The binder covers a largely hydrophobic surface on a bacterial ArsR/SmtB family transcription factor, where helices near the start of the target chain lie alongside a helix from much later in the sequence. A few polar and acidic side chains share this surface.

Target sequence: MKELLNYTAAINDEVRLQLLAFLHLHKKLCVCELCESFNMIQSRISRHLKILKNANLLISTRNKAYIYYEINYENKHINVFLSLINDFDLKLPKLKKIECKD

The binder is an 80-residue minibinder that meets the target with its second and third helices.

Starting sequence: NMEEELRAKYAKMSIAELEALKQELLDVALELFAEQIRLVLRRRSKREQQRVKDKIADVAMKVEIIEQELARQRAAQGMQ

This is the structural model for those sequences.
Amino acid sequence: MKELLNYTAAINDEVRLQLLAFLHLHKKLCVCELCESFNMIQSRISRHLKILKNANLLISTRNKAYIYYEINYENKHINVFLSLINDFDLKLPKLKKIECKD
Amino acid sequence: NMEEELRAKYAKMSIAELEALKQELLDVALELFAEQIRLVLRRRSKREQQRVKDKIADVAMKVEIIEQELARQRAAQGMQ
């Protein structure tokens, strides 16, 4: 099953595990907020988000100039993955809420 | 080869047996994902992580073959 291999790729990185937990906690965030909160440049964050979206763990929506990401709660496996990640008590950065520019 | 042996084995199983085996393999995959998350977060060696990824790949192959055989048997039941 290609889904199992995609999940393997998605969870093979501490930042991606943190991103999943972070988006589960804070819900829908734009790429700029993720960059500021994680103190990472946009190209690095976007690459992680793409891998997670390819595994069907995130969905994205466009609102004007910004792309927002959130957990894909319609994925039939998502609650199992979130439970696994929560069991490991990840340390998360503080949310740096910013005003995304139109 | 191993895939041919697995297909021959699964072709002899009923739909109920194949569904039970598939669920057992998915439960194994869950435990392997938990182990992989643990190894990543504990920053264990790439060799240790690769062993778990190889086990997940083996489970994924078996599940794929089971799903193909289930589809074949279900189509045969619906034939008219």
């Amino acid at each position: 099953m290609k889904e199992l291999l995609n999940y393997t790729a998605a969870i093979n990185d501490e930042v991606r595990l943190q991103l999943l937990a972070f988006l589960h906690l804070h819900k829908k965030l734009c790429v700029c907020e993720l960059c500021e909160s994680f103190n990472m440049i946009q190209s690095r964050i976007s690459r992680h988000l793409k891998i997670l979206k390819n595994a069907n763990l995130l969905i994205s929506t466009r609102n004007k100039a910004y792309i927002y990401y959130e957990i894909n709660y319609e994925n039939k496996h998502i609650n199992v993955f979130l439970s696994l990640i929560n069991d490991f008590d990840l340390k998360l950065p503080k949310l740096k809420k910013i005003e995304c520019k139109d | 080869n191993m895939e041919e042996e697995l297909r021959a084995k699964y072709a002899k199983m009923s739909i109920a047996e194949l569904e039970a085996l598939k669920q057992e393999l998915l439960d194994v995959a869950l435990e392997l994902f938990a182990e992989q998350i643990r190894l990543v977060l504990r920053r264990r060696s790439k060799r240790e992580q690769q062993r778990v990824k190889d086990k997940i790949a083996d489970v994924a192959m078996k599940v794929e073959i089971i799903e193909q055989e289930l589809a074949r048997q279900r189509a045969a039941q619906g034939m008219q």

All structures and binding outcomes here are computational predictions, and none comes from an assay. Each round makes one or more replacements in the template, meaning the best design so far.

## Round 1: K53->A

Binder K53, in helix 3, lies against target T8 and N12. The predicted outcome of K53->A is a complex of about the same stability, so the template stays. Alanine only grazes T8, while binder Q36 gains a hydrogen bond to that residue and binder I56 settles against it. These neighbours may make up for the missing lysine.

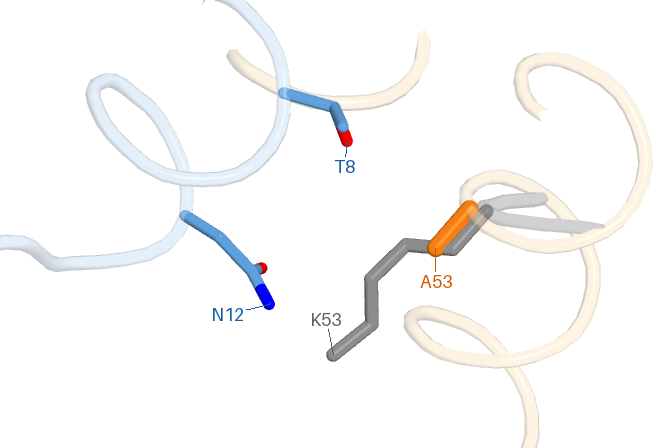
K53->A beside target T8 and N12, with the old side chain gray, the new one orange and target residues blue. Dashes in these pictures mark polar contacts in a single prediction; the discussion ignores those that don't recur across predictions.

## Round 2: A34->L/V40->A

In binder helix 2, A34 touches target L84, and V40 sits among target N12, D13, E14 and L17. The A34->L/V40->A variant is predicted to leave the binder far less able to bind, and is dropped. It has no reliable placement on the target, so there are no contacts to explain the loss. One side chain grows while the other shrinks, and this round cannot separate their effects.

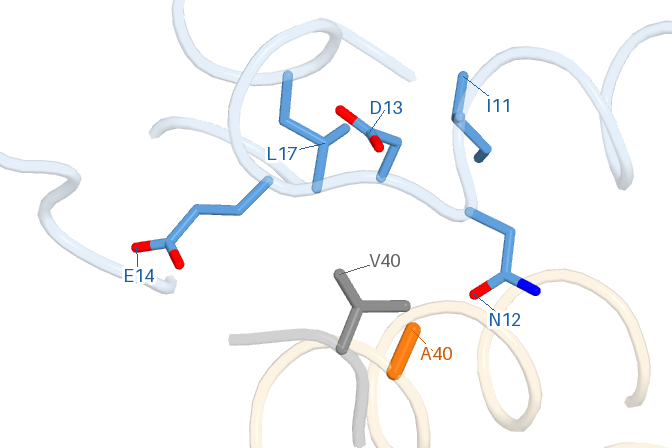
V40->A with target I11, N12, D13, E14 and L17.

## Round 3: R38->K/L41->F

Binder R38 and L41, both in helix 2, rest on target F88, and L41 also reaches target L17 and L90. With R38->K/L41->F, the binder is expected to bind much as before, and the template is unchanged. Lysine keeps the F88 contact, while phenylalanine keeps all of leucine's partners and adds target I85. This hydrophobic patch seems to have room for a ring without rewarding it.

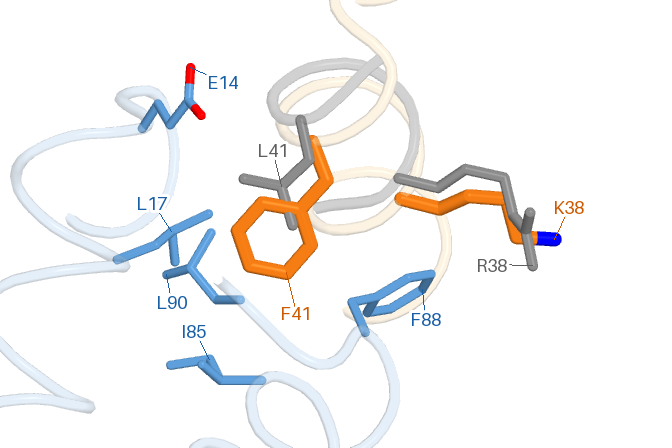
L41->F and R38->K with target E14, L17, I85, F88 and L90.

## Round 4: I56->G/V63->A

In binder helix 3, I56 brushes target L4 and T8, and V63 lies against target M1. The model suggests that I56->G/V63->A leaves affinity far lower than before, and the pair is discarded. Glycine makes no lasting contact, and alanine gives up M1 for a faint touch on L4. Both replacements remove hydrophobic bulk, and glycine tends to loosen a helix, so lost packing, a less stable helix or both could be responsible.

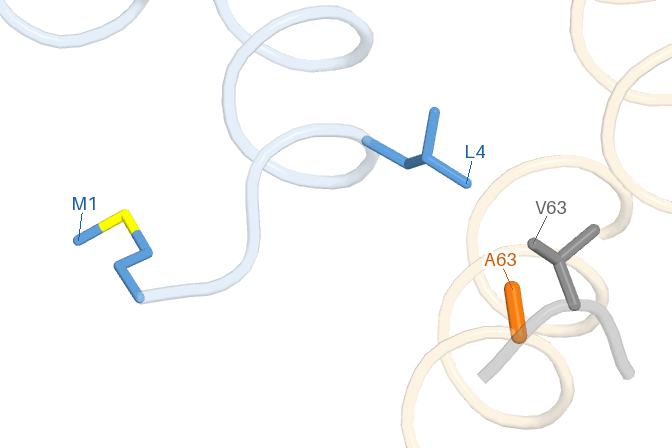
V63->A with target M1 and L4.

## Round 5: V40->T/E67->W

Binder V40 contacts target N12, D13, E14 and L17, while E67, in binder helix 3, just reaches target M1. The V40->T/E67->W variant probably binds far worse, going by the prediction, and is not kept. Threonine hydrogen-bonds to the backbone of target I11 but loses E14, and binder F33 loses target T8. Tryptophan finds no steady partner. A hydroxyl may be costly where valine had a methyl group, though the tryptophan could share the blame.

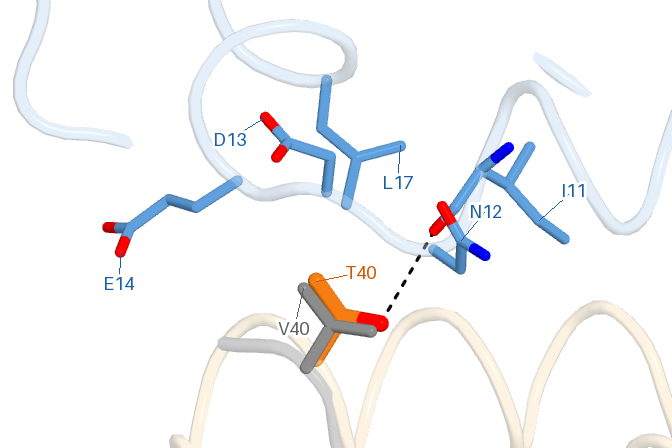
V40->T with target I11, N12, D13, E14 and L17.

## Round 6: F33->Y/A60->Q

Binder F33, in helix 2, nestles among target L4, Y7, T8, I11 and F81. Binder A60, in helix 3, touches target L4 and L5 and shares a backbone hydrogen bond with target M1. The computed outcome of F33->Y/A60->Q is a less stable complex, so the template stands.

Tyrosine hydrogen-bonds to the backbone of L4 and trades F81 for target H77. Glutamine bonds to the backbones of M1 and L4. The new bonds may not repay the cost of stripping water from these polar groups, but neither replacement is tested alone.

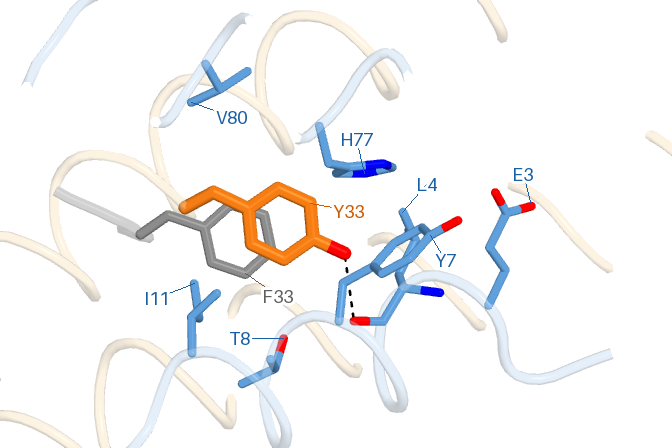
F33->Y among target residues including L4, Y7, T8, I11 and H77.

## Round 7: R43->K

Binder R43, in the loop after helix 2, forms a salt bridge with target E14. The R43->K variant is predicted to leave the binder about as able to bind, and the template keeps arginine. Lysine forms the same bridge, which suggests that either positive side chain suits this acidic spot.

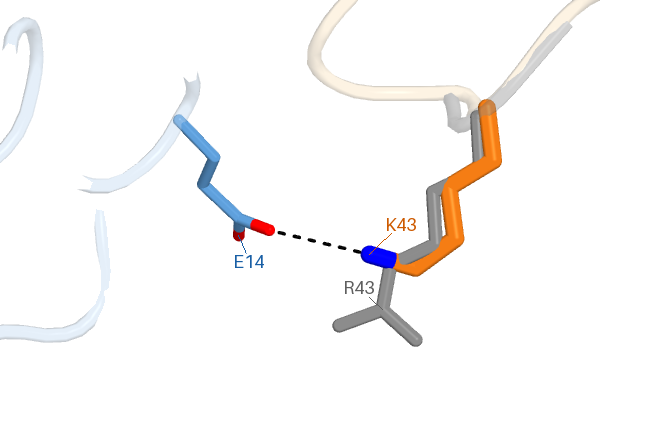
R43->K with target E14.

## Round 8: R38->K/V40->T

Binder R38 leans on target F88, and binder V40 on target N12, D13, E14 and L17. With R38->K/V40->T, the modelled binder may well bind less avidly, and the pair is set aside. Lysine retains F88. Threonine again bonds to the backbone of target I11 and loses E14, and binder F33 again loses target T8. Since R38->K is tolerated alongside L41->F in round 3, the more polar residue at position 40 is the likelier cause.

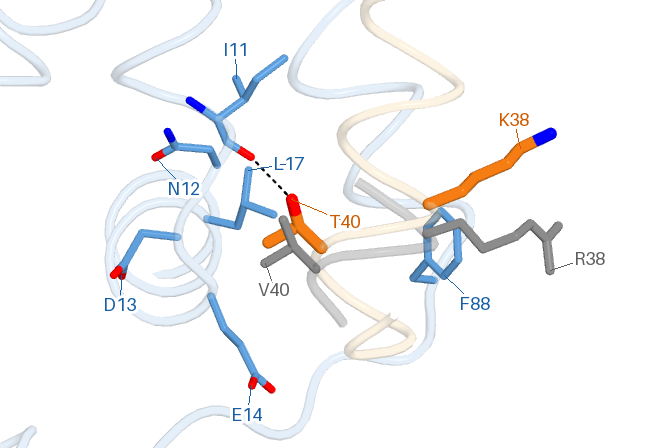
V40->T and R38->K with target I11, N12, D13, E14, L17 and F88.

## Round 9: L30->I/F33->L

In binder helix 2, L30 touches target V80, and F33 touches target L4, Y7, T8, I11 and F81. The model suggests that L30->I/F33->L leaves affinity higher than before, and this variant becomes the template.

Isoleucine contacts target H77 instead of V80. Leucine lets go of L4 but keeps the ring's other partners, and binder I37 now reaches target F81. A smaller side chain at position 33 may let the helix seat more comfortably, although the gain cannot be assigned to either replacement alone.

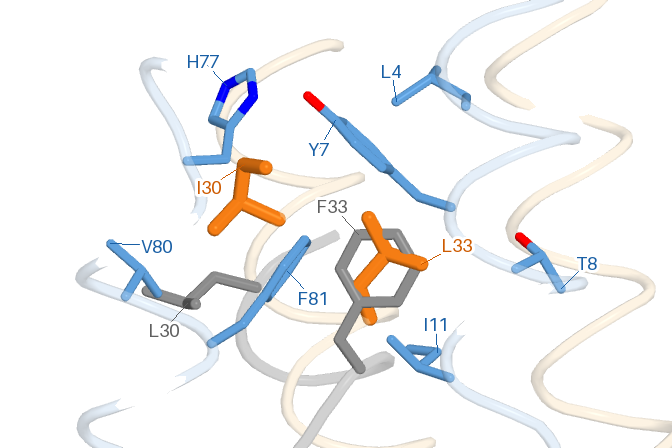
F33->L and L30->I with target L4, Y7, T8, I11, H77, V80 and F81.

## Round 10: V59->T

Binder V59, in helix 3, only skims target L4. The V59->T variant is computed to bind about equally well, so valine stays. Threonine has no persistent contact with the target. The position seems too peripheral for this small rise in polarity to matter.

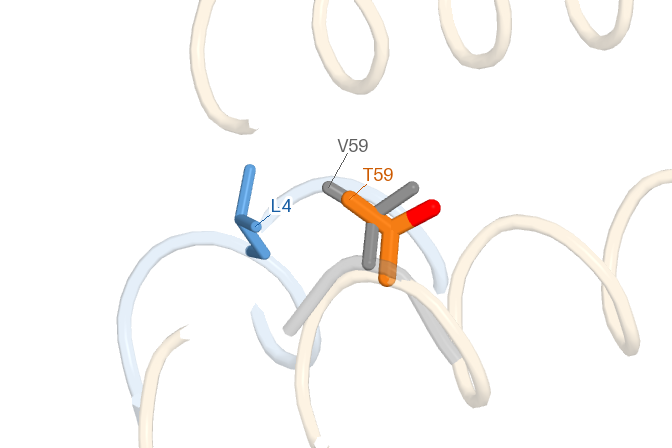
V59->T with target L4.

## Round 11: L33->F/A60->I

Binder L33 meets target Y7, T8, I11 and F81, while binder A60 meets target M1, L4 and L5. L33->F/A60->I is predicted to destabilize the complex, and is not carried forward.

The restored ring regains L4, and isoleucine keeps alanine's partners. However, binder A29 loses target L4, and binder K53 loses target T8 and N12. Extra bulk at either position may push neighbouring residues off the target, which would also fit the larger side chains of round 6.

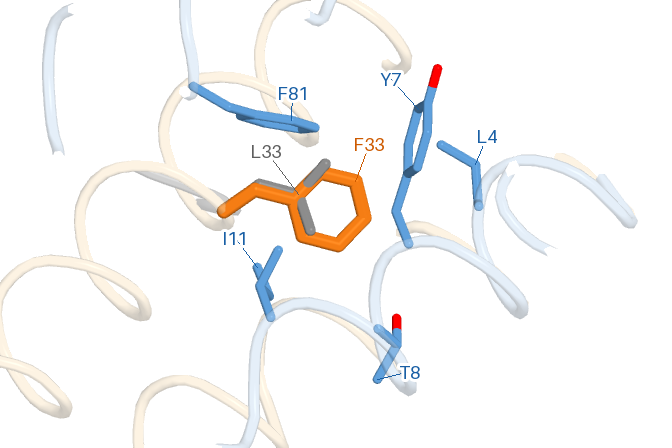
L33->F with target L4, Y7, T8, I11 and F81.

## Round 12: E64->Q

Binder E64, in helix 3, lies against target M1. The E64->Q variant is expected to leave the binder just about as able to bind, and the template does not change. Glutamine has nearly the same shape and makes the same contact, so the negative charge appears to matter little here.

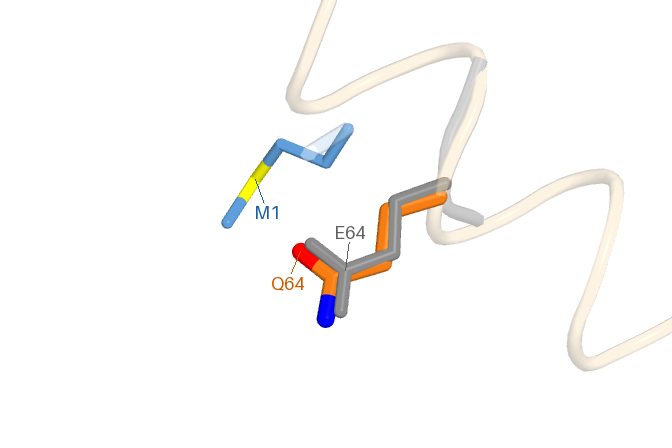
E64->Q with target M1.

## Round 13: I30->S/K53->R

Binder I30 rests on target H77, and binder K53 on target T8 and N12. With I30->S/K53->R, the binder is predicted to bind less avidly, and neither replacement is kept.

Serine has no steady target contact, while arginine keeps both partners and adds a hydrogen bond to N12. Packing also shifts: binder L33 trades target F81 for L4, and binder I37 loses target L17. Given the tolerance of position 53 in round 1, losing the hydrophobic side chain at position 30 is the more plausible cause.

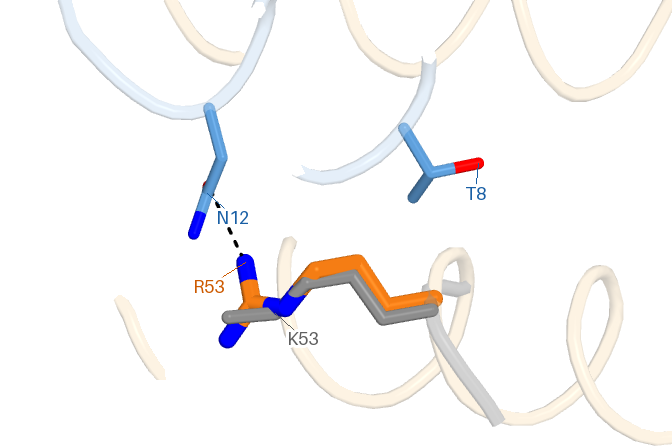
K53->R with target T8 and N12.

## Round 14: A34->D/L41->F

In this template, binder A34 lightly touches target L84, and binder L41 sits against target L17, F88 and L90. The model suggests that A34->D/L41->F leaves affinity far lower, so the template is retained. No dependable bound arrangement emerges. Phenylalanine at position 41 is tolerated in round 3, so suspicion falls on aspartate, which would put a charge against a hydrophobic stretch of target helix.

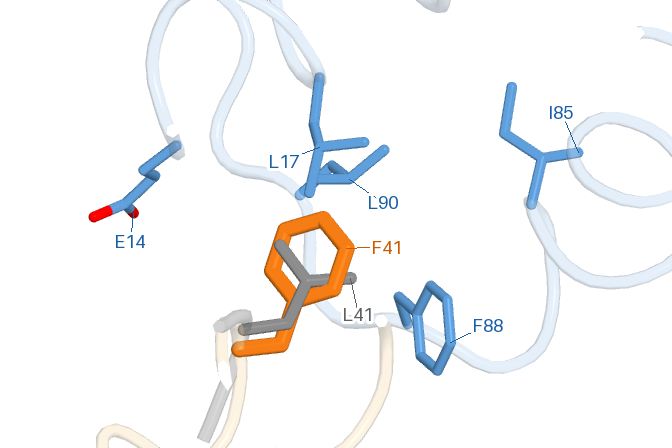
L41->F with target E14, L17, I85, F88 and L90.

## Round 15: K53->S

Binder K53 still lies across target T8 and N12. The K53->S variant probably binds about equally well, according to the model, and lysine remains. Serine makes only glancing contact with both residues. Together with round 1, this suggests that the long side chain adds little to predicted binding.

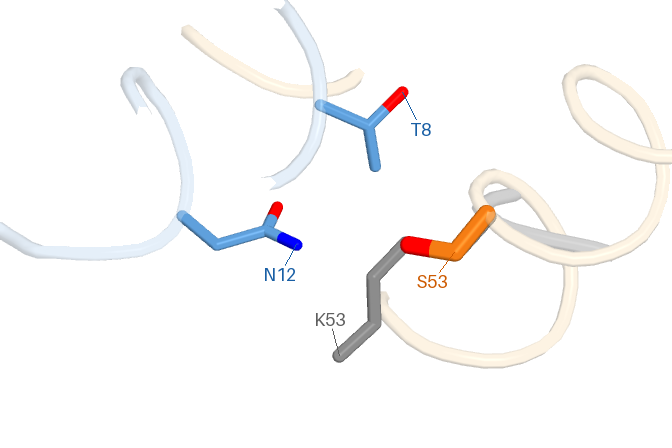
K53->S with target T8 and N12.

## Round 16: I30->R/Q36->E

Binder I30 contacts target H77. Binder Q36, further along helix 2, lies against target I11 and hydrogen-bonds to target N12. The predicted outcome of I30->R/Q36->E is a greatly destabilized complex, and the pair is dropped.

The variant cannot be placed with confidence, so its contacts are unknown. Arginine brings charge to a packing position, while glutamate removes an amide hydrogen-bond donor and sets a charge beside nonpolar I11. Either could account for the loss.

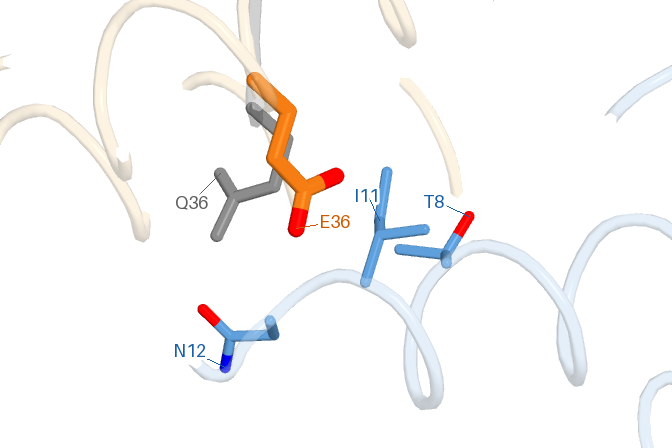
Q36->E with target T8, I11 and N12.

## Round 17: I37->E

Binder I37, in helix 2, spans target I11, L17, F81 and L84. The I37->E variant is predicted to leave the binder far less able to bind, so isoleucine stays. The model finds no convincing bound position for it. As the only replacement, glutamate accounts for the loss, most likely because its carboxylate would be buried among hydrophobic side chains with nothing to offset the charge.

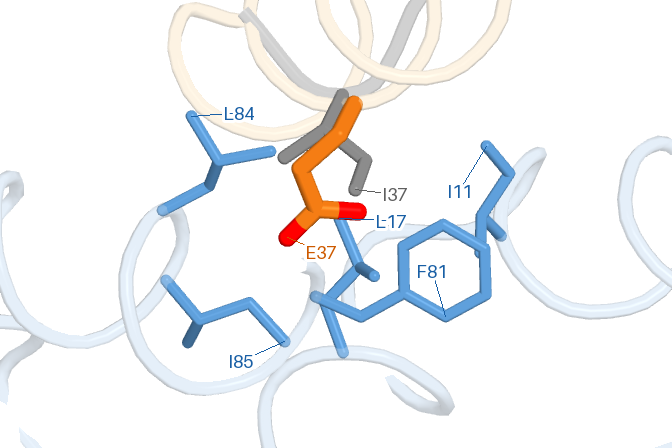
I37->E, with the variant laid onto the template's pose, beside target I11, L17, F81, L84 and I85.

## Round 18: A34->L

Binder A34 makes only a faint contact with target L84. With A34->L, the binder is expected to bind more avidly, and the variant becomes the template. Leucine fits against target V80, F81 and L84, and binder R38 also gains contact with L84. The larger side chain probably covers hydrophobic surface that alanine leaves open.

The same replacement is part of the losing pair in round 2. That points to V40->A as the trouble there, although the two templates also differ at positions 30 and 33.

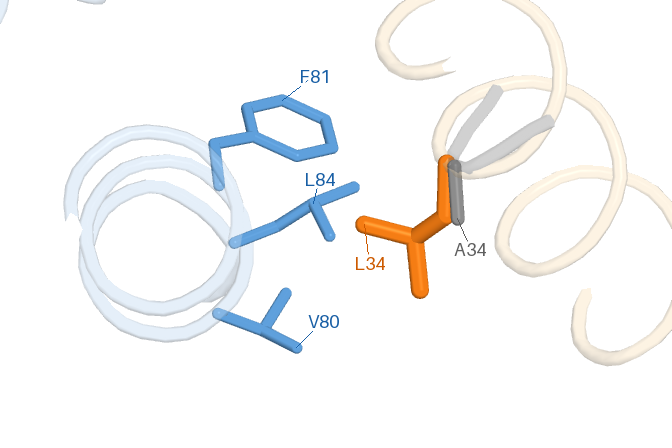
A34->L with target V80, F81 and L84.

## The resulting design

The best design is the round 18 variant, which carries L30->I/F33->L/A34->L, all in helix 2. It is predicted to bind far better than the starting design, and its interface is modelled with confidence.

Final sequence: NMEEELRAKYAKMSIAELEALKQELLDVAIELLLEQIRLVLRRRSKREQQRVKDKIADVAMKVEIIEQELARQRAAQGMQ

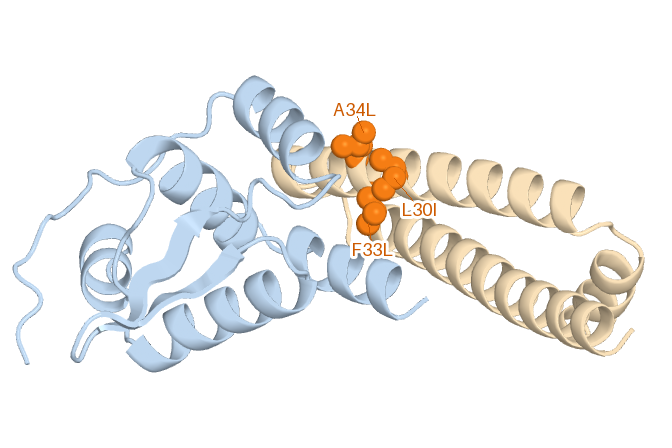
The whole final complex, with the target pale blue, the binder pale orange and the side chains that differ from the start as orange spheres.

## What this target wants from a binder

The predictions favor a continuous hydrophobic face on binder helix 2. At its centre, I37 bridges target I11, L17, F81 and L84, and binder L34 extends the cover to target V80. Binder I30 and L33 are favored as a pair, the first against target H77 and the second against target Y7, T8, I11 and F81. Valine appears preferable to alanine or threonine at position 40, though that evidence comes from paired replacements. Position 41 can take leucine or, as in round 3, phenylalanine against target L17, F88 and L90.

Around this face, the favored design keeps binder Q36 bonded to target N12, a positive residue at position 43 opposite target E14, and a small alanine at position 60 against target L4. Binder positions 53, 59 and 64 tolerate the single replacements tried, with no predicted gain.

The predictions argue against a negative charge at position 37 and, less directly, against aspartate at 34 and polar or charged residues at 30. They also disfavor enlarging positions 33 and 60 together, or trimming 56 and 63 together. Variants with extra hydrogen bonds repeatedly bring no predicted gain, and what this surface appears to reward is nonpolar side chains sized to the space available.